Changing a nanobody against a Saccharibacteria NYN domain protein

The starting design is a nanobody (VHH) that sits against an NYN domain-containing protein from Candidatus Saccharibacteria, using both its loops and its framework. All structures and binding effects here come from computation, and none is an experimental result.

Target: MNLREAKTYIYIDVSNIRHACLWSCGFVLDFIKLYNYLKEKYPNVQEIRYYEGISSSDSKKMEHFRFLSEKVGYKICSLSRKSYIEPPKYEKYRCANCGSLNNIKVLSKNVKLKSNIDVYLTSDLLECVARSKDPINIIILSCDGDYAEAIKATLRLSPDSCVTVLATPVTEINNCLSVRLKQLSRELDRSNYKLSNINNIRDYVAQSFEGGKNKLKK

Starting nanobody: QVQLQESGGGLVQAGGSLRLSCAASGIDISDAHLAWYRQTPGKQRERIAIIEKNGIAKYVDSVKGRFTISRDDAKNTMYLQMNSLIPEDTAVYYCNLLYISEYLELAFWGRGTQVTVSS

Modelled complex:
């Protein structure tokens, strides 16, 4: 089966790619425009999966996920973020009365929220590959190098499939692209692995501004 | 409505200087990262300098030592001082405002201002 007729499965590491577009390339992804672009660009698109962690109490994000699923067409794949307390930090001060050097414990009140989105995405990806009888097109939107092993495993399981990573380019300022994803281009055949630059399509997928004025995304 | 307006571009002889300004309205820049990009015809827009909300400035190698990015949060304005200009600096220069918080990620762009450096 040639890959132009093969089924296409798309996996979006949302927080990673959104941050990379903003931090490295200076634009905000419009996920409605992105959906439409991906559906038109790739043949026989089966699913476009939207992976993002969520706090259990975030009702606005839940409603946004519902909109993305029901009105746009994404398959929403979310995990509850785990609470994580940063360890305390210490600062030194000198006592005004005796001159001795002392430590004062600086308590961290910041609870960090983390989710294992990359593990969830990778598990779904490998399950999809294992179920597929024929070669497939796989598109991953992320700059994260942790996907490099999953990509190699995918191609071992399905040697005639093609994996495309759509990511930000190497930038001199605030680079987000992992060297591990770049290194795969030297390790893997070009017929099976492509590293594509999302900044090249920014005019199709970025939030727009009209008449020289920027729009705020609602 | 958020608006970014560049000014200070124009024609300058090689070795000369220009100071670009980017005035923001409709948003307070004090909590934002601010950047300058430039674009030549047929090429992608490239970031050449950023000044982060904490005041840290970063530059691409091609402009280090010649260009200085700065911000005046009280005037809601960012600047790019461009010294020792060379013909390769000819481009449209765009200001960019990045607002990144736990709940909100926004990017805004100006319309651009032309800088032309003659040999």
């Amino acid at each position: 089966m040639n890959l132009r007729e093969a089924k296409t499965y798309i996996y979006i590491d949302v927080s990673n790619i959104r941050h990379a577009c903003l931090w490295s390339c200076g634009f905000v992804l419009d996920f409605i425009k992105l959906y439409n672009y991906l559906k038109e660009k790739y043949p026989n698109v089966q699913e476009i999966r939207y992976y993002e962690g969520i706090s259990s109490s975030d009702s606005k994000k839940m409603e946004h996920f519902r909109f993305l699923s029901e009105k746009v067409g994404y398959k929403i794949c979310s995990l509850s973020r785990k609470s994580y307390i940063e360890p305390p930090k210490y600062e030194k001060y000198r006592c005004a009365n005796c001159g001795s050097l002392n430590n004062i414990k600086v308590l961290s009140k910041n609870v960090k929220l983390k989710s294992n989105i990359d593990v969830y995405l990778t598990s779904d990806l490998l399950e999809c590959v294992a179920r597929s009888k024929d070669p497939i097109n796989i598109i991953i939107l992320s700059c994260d190098g942790d996907y490099a092993e999953a990509i190699k495993a995918t191609l071992r399981l399905s040697p005639d499939s093609c994996v495309t990573v759509l990511a930000t380019p190497v930038t001199e300022i605030n680079n987000c692209l992992s060297v591990r994803l770049k290194q795969l281009s030297r390790e893997l055949d070009r017929s099976n692995y492509k590293l594509s630059n999302i900044n090249n399509i920014r005019d199709y997928v970025a939030q727009s501004f009209e008449g020289g004025k920027n729009k705020l995304k609602k | 409505q958020v608006q970014l307006q560049e000014s200070g571009g124009g024609l300058v002889q090689a070795g000369g200087s220009l100071r670009l300004s980017c005035a923001a309205s409709g948003i307070d820049i004090s909590d934002a990262h601010l950047a300058w990009y430039r674009q030549t015809p047929g090429k992608q827009r490239e970031r050449i300098a950023i000044i982060e909300k904490n005041g840290i400035a970063k530059y691409v190698d091609s402009v280090k030592g010649r260009f200085t990015i700065s911000r005046d949060d009280a005037k809601n304005t960012m600047y790019l001082q461009m010294n020792s200009l060379i013909p390769e600096d000819t481009a449209v220069y765009y200001c960019n405002l990045l607002y990144i918080s736990e709940y909100l990620e926004l990017a805004f762009w100006g319309r651009g201002t032309q800088v032309t450096v003659s040999s």

Residues are numbered sequentially, not by an antibody scheme. The binder's CDR3 lies along a target helix: L98 touches L22 and the adjoining G26, I100 covers L22 and W23, and E105 forms a salt bridge with R18. Binder H33 and E52 also meet W23, while framework residues Y37, R47 and W109 hydrogen-bond to the target backbone. On a separate target loop, I173 touches binder R47, I50, K58 and V60, and N174 hydrogen-bonds to K58.

Each mutant is built on, and compared with, the best design so far: the incumbent. Changes always refer to the binder.

Q: What does H33F/I50W/K58G do?

A: Predicted binding is much weaker. The mutant has no reliable placement, so its contacts are unknown. Tryptophan may crowd target I173, and glycine cannot replace lysine's bond to N174, but no change is isolated.

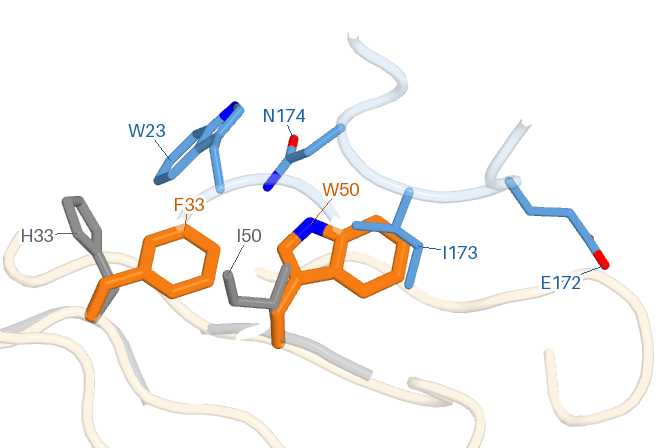
I50W and H33F overlaid on the earlier pose near W23, I173 and N174, with old side chains gray, new ones orange and target residues blue. Dashes in these pictures mark polar contacts in a single prediction; some don't hold up in repeat predictions, and the text doesn't count them.

Q: How does N54D/K58I/L104E fare?

A: It underperforms badly in silico, with no dependable pose. Of the replaced residues, only K58 had steady target contacts, and isoleucine cannot make its hydrogen bond. The added negative charge could also matter.

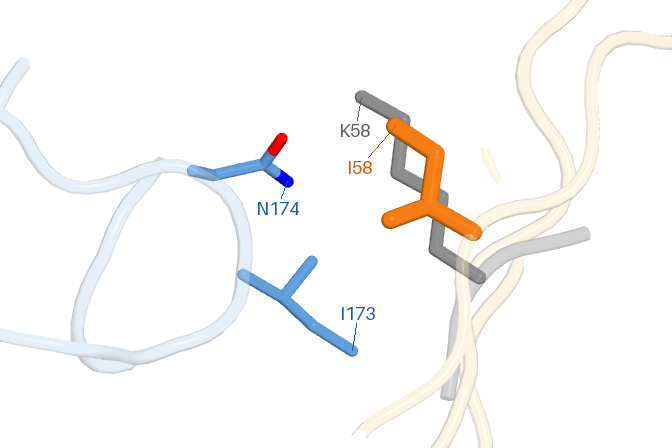
K58I with target I173 and N174.

Q: What about K58E/Y59D/E105D?

A: This is expected to be a weaker binder. E58 still touches target I173 but loses N174, while D59, like the tyrosine, only grazes I173. The shorter D105 keeps L22 and gives up the R18 salt bridge.

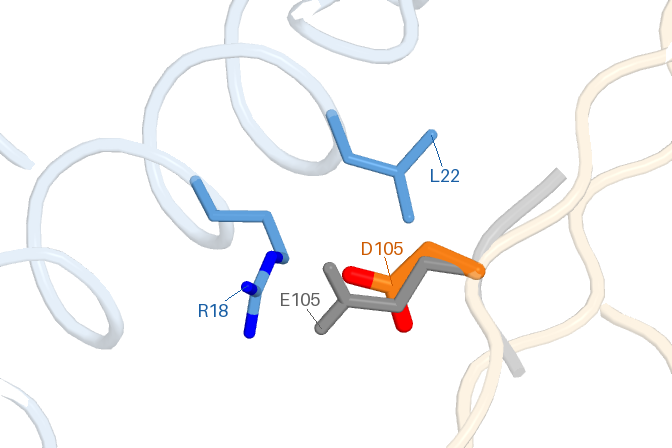
E105D with target R18 and L22.

Q: What follows from D31Y/I100M?

A: Predicted binding is stronger, and this becomes the incumbent. Position 31 in CDR1 has no steady contact either way, and M100 covers target L22 and W23 as isoleucine did. Flexible methionine may fit them better, though the contacts do not explain the gain.

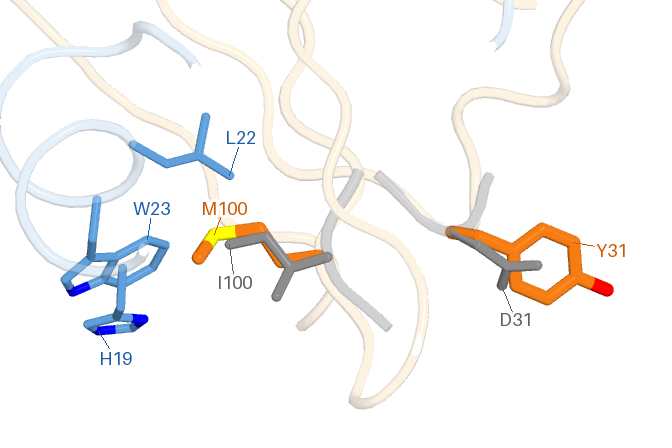
I100M and D31Y with target H19, L22 and W23.

Q: How does I50Y/E52L in CDR2 compare?

A: It is predicted to be very harmful. Y50 reaches target W23 as well as I173, and L52 stays on W23, but the binder shifts. Despite new contacts elsewhere, H33 leaves W23 and K58 loses N174, suggesting that the ring may not fit the original arrangement.

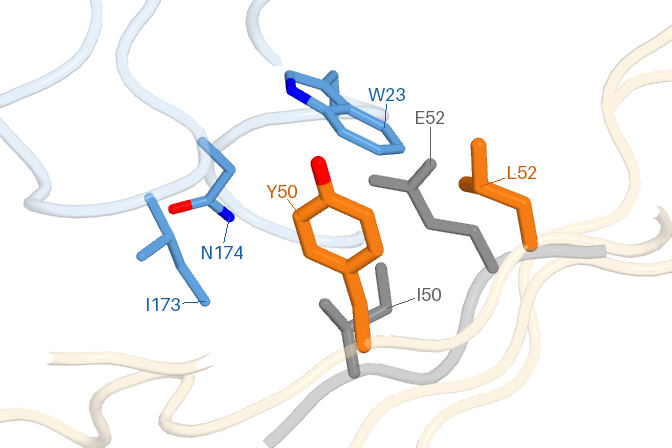
I50Y and E52L with target W23, I173 and N174.

Q: What is the effect of L98I/Y103A/L104E in CDR3?

A: The mutant outperforms in silico and becomes the incumbent. I98 keeps target L22 but leaves G26, and positions 103 and 104 have no steady contact before or after. M100 now also reaches H19, so the loop may sit better along the helix.

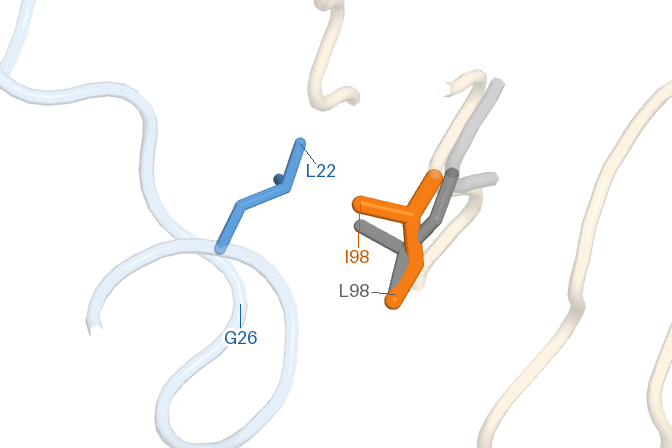
L98I with target L22 and G26.

Q: What happens with Y59Q/E105D?

A: It is predicted to be harmless but no improvement, so the incumbent stays. Q59 still just brushes target I173. D105 again loses the R18 salt bridge, and binder Q44 loses a bond to N199. The bridge seems dispensable, which hints that K58E/Y59D mattered more in the earlier E105D mutant.

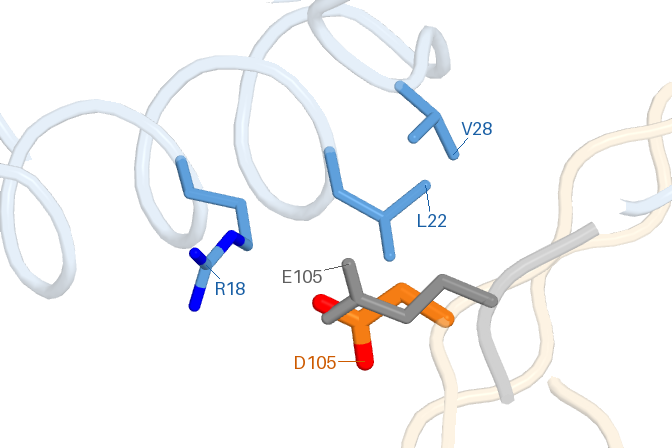
E105D with target R18, L22 and V28.

Q: How does Y99R/A107P perform?

A: A much weaker binder is expected. R99 loses tyrosine's faint contact with target L22. A107 lightly touched L22 and G26 through V28, whereas P107 presses on V28. The binder shifts, parting Y37 from the C25 backbone and I50 from I173, perhaps because proline constrains CDR3.

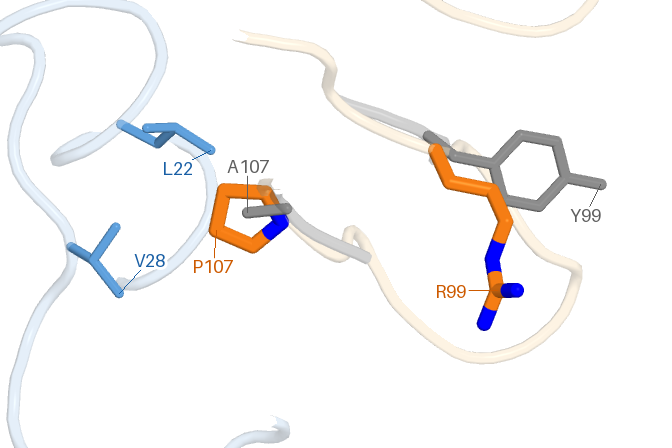
A107P and Y99R with target L22 and V28, the old binder overlaid on the new pose.

Q: And Y59M/A107Q?

A: Predicted binding is far weaker, and no convincing pose emerges. Both original residues touched the target only lightly. Glutamine may be too large for alanine's place beside target G26 through V28, although Y59M could contribute.

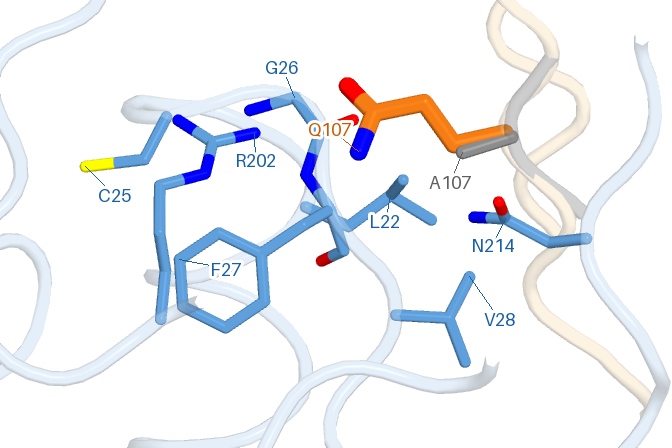
A107Q overlaid on the earlier pose near target L22, G26, F27 and V28.

Q: What does N96K/Y99M bring?

A: It underperforms severely in silico, leaving the placement uncertain. N96 skimmed target G26 and Y99 skimmed L22. Such faint contacts do not explain the loss; a change in CDR3 shape is one possibility.

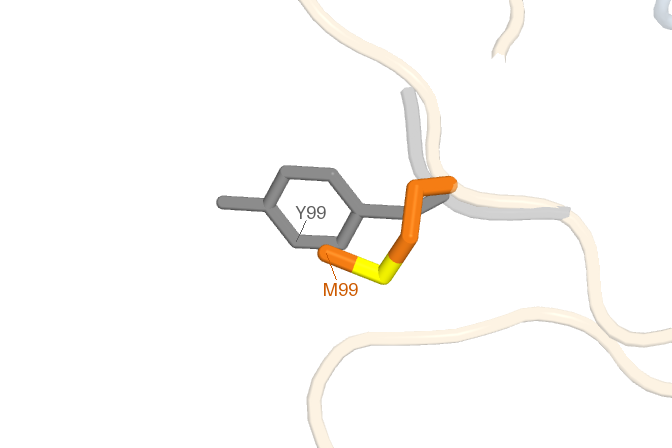
Y99M overlaid on the earlier pose, with no target residue near enough to draw.

Q: How does I50T/I98N turn out?

A: The pair is predicted to be very harmful. T50 still meets target I173 and N98 still meets L22, but polar groups probably suit these hydrophobic partners poorly. Binder R47 gains backbone bonds, while Y37 loses its bond to C25 and W109 its packing against G26.

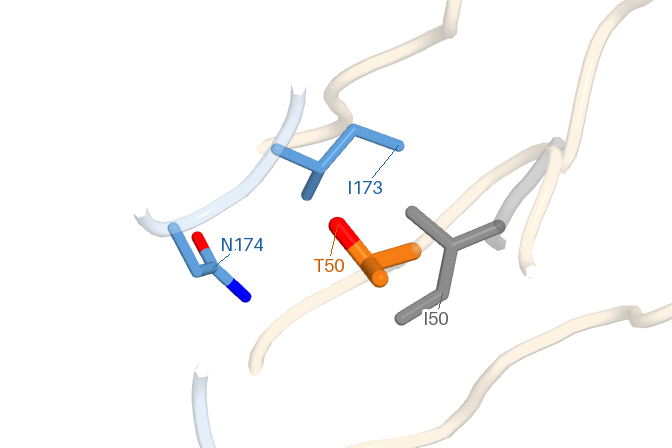
I50T with target I173 and N174.

Q: What about I98L/M100I, which restores two starting residues?

A: Predicted binding is weaker. L98 holds target L22 as before, and I100 keeps L22 and W23 but misses H19. Methionine's reach may be useful, and this pair probably contributed to the earlier gains.

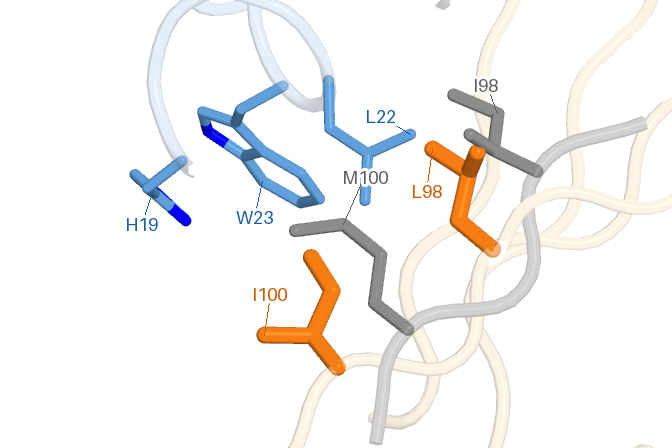
M100I and I98L with target H19, L22 and W23.

Q: What comes of E105I/F108D?

A: This is expected to be a far weaker binder. I105 trades target R18 and L22 for H19, and D108 loses phenylalanine's contact with K213. The binder moves, breaking Y37's bond to C25 and V60's contact with E172. Either change could be responsible.

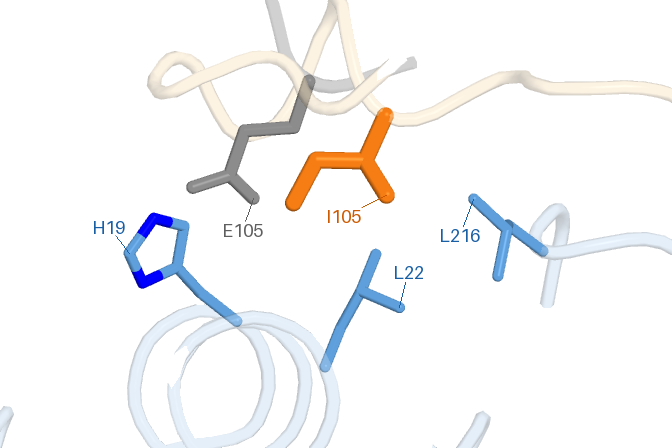
E105I with target H19, L22 and L216, the old binder overlaid on the new pose.

Q: How does K58N/E105F compare?

A: It outperforms in silico and becomes the incumbent. N58 gives up target N174 and only grazes I173. F105 loses the salt bridge but lies against R18, L22 and V28, a plausible nonpolar bed for a ring. Elsewhere, binder N96 bonds to the G26 backbone, E102 pairs with R81, and A107 settles on F27. Neither change is tested alone, but lysine's hydrogen bond appears unnecessary here.

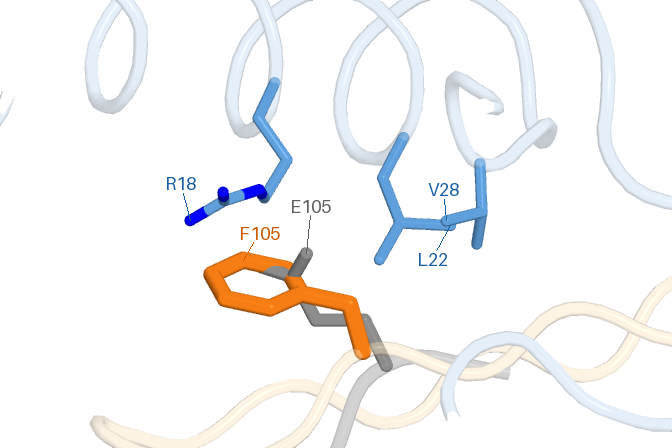
E105F with target R18, L22 and V28.

Q: What does N58L/I98L do?

A: Predicted binding is weaker. L58 makes fuller contact with target I173, but L98 lacks the W23 contact that I98 has in the incumbent. The pose shifts, separating N96 from G26 and A107 from F27. Isoleucine's branching may suit position 98 better.

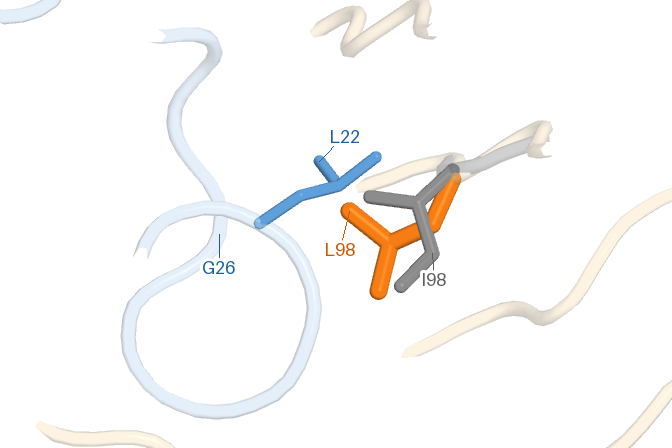
I98L with target L22 and G26, the old binder overlaid on the new pose.

Q: How does M100T/E104D fare?

A: It is predicted to be strongly harmful. Position 104 stays off the target, while the short T100 keeps L22 but loses H19 and W23. The binder shifts, and E52 and I98 also leave W23. Lost coverage of the helix is a likely cause.

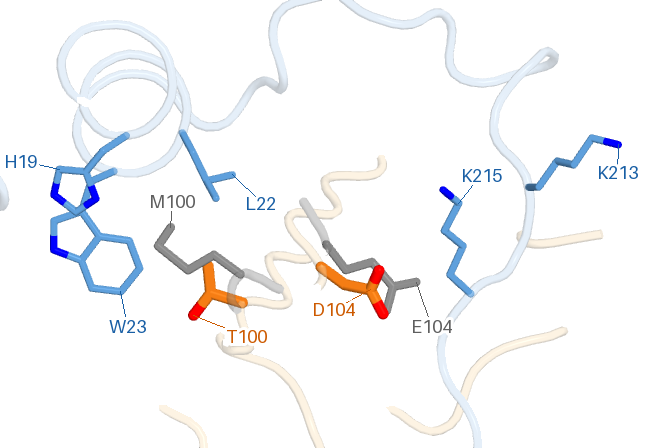
M100T and E104D with target H19, L22 and W23.

Q: What is the result of E104D/A107W?

A: A much weaker binder is expected. D104 has no steady contact, and W107 exchanges target F27 for L22, V28 and F209. The binder is displaced, with Y37 leaving C25, R47 leaving I173 and V60 leaving E172. The large ring may act as a wedge.

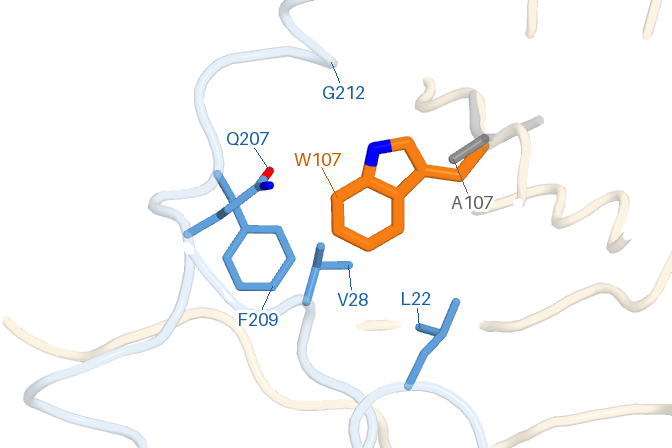
A107W with target L22, V28 and F209, the old binder overlaid on the new pose.

Q: And H33Y/A107D?

A: The mutant underperforms heavily in silico and has no trustworthy pose. Tyrosine may crowd target W23, and aspartate would bring charge beside nonpolar F27, but their effects cannot be separated.

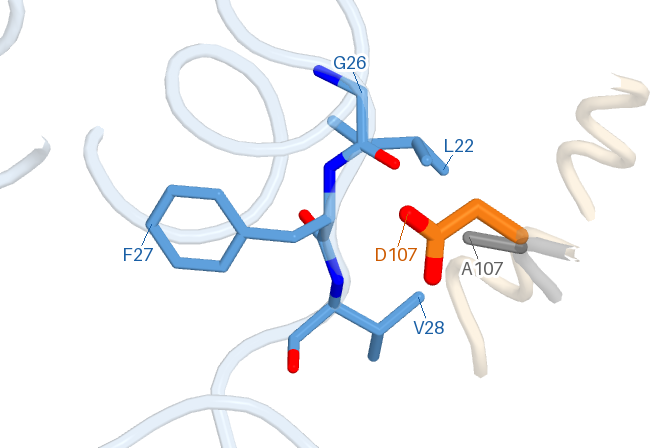
A107D overlaid on the earlier pose near target L22, G26, F27 and V28.

The best design overall carries D31Y/K58N/L98I/I100M/Y103A/L104E/E105F. Its interface is modelled with confidence, and its predicted binding is far stronger than that of the start.

Final nanobody: QVQLQESGGGLVQAGGSLRLSCAASGIDISYAHLAWYRQTPGKQRERIAIIEKNGIANYVDSVKGRFTISRDDAKNTMYLQMNSLIPEDTAVYYCNLIYMSEAEFLAFWGRGTQVTVSS

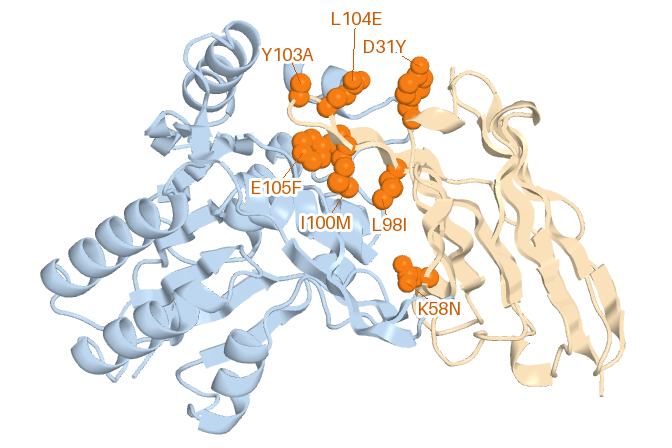
The final complex, with the target pale blue, the binder pale orange and side chains that differ from the start as orange spheres.

The predictions favor hydrophobic coverage of the target's helix around L22 and W23: branched isoleucine at binder position 98, long methionine at 100, and phenylalanine at 105, extending to R18 and V28. They also favor keeping I50 against target I173, H33 against W23, and a small alanine at 107 beside F27. Binder Y37, R47, N96 and W109 supply hydrogen bonds to the target backbone, and E102 pairs with R81. The original R18 salt bridge and N174 hydrogen bond appear expendable.

The predictions argue against larger or charged residues at 107, bigger rings at 33, aromatics at 50, short polar residues at 50, 98 or 100, and added contacts that displace the framework. Because every mutant combines changes, these preferences remain inferences.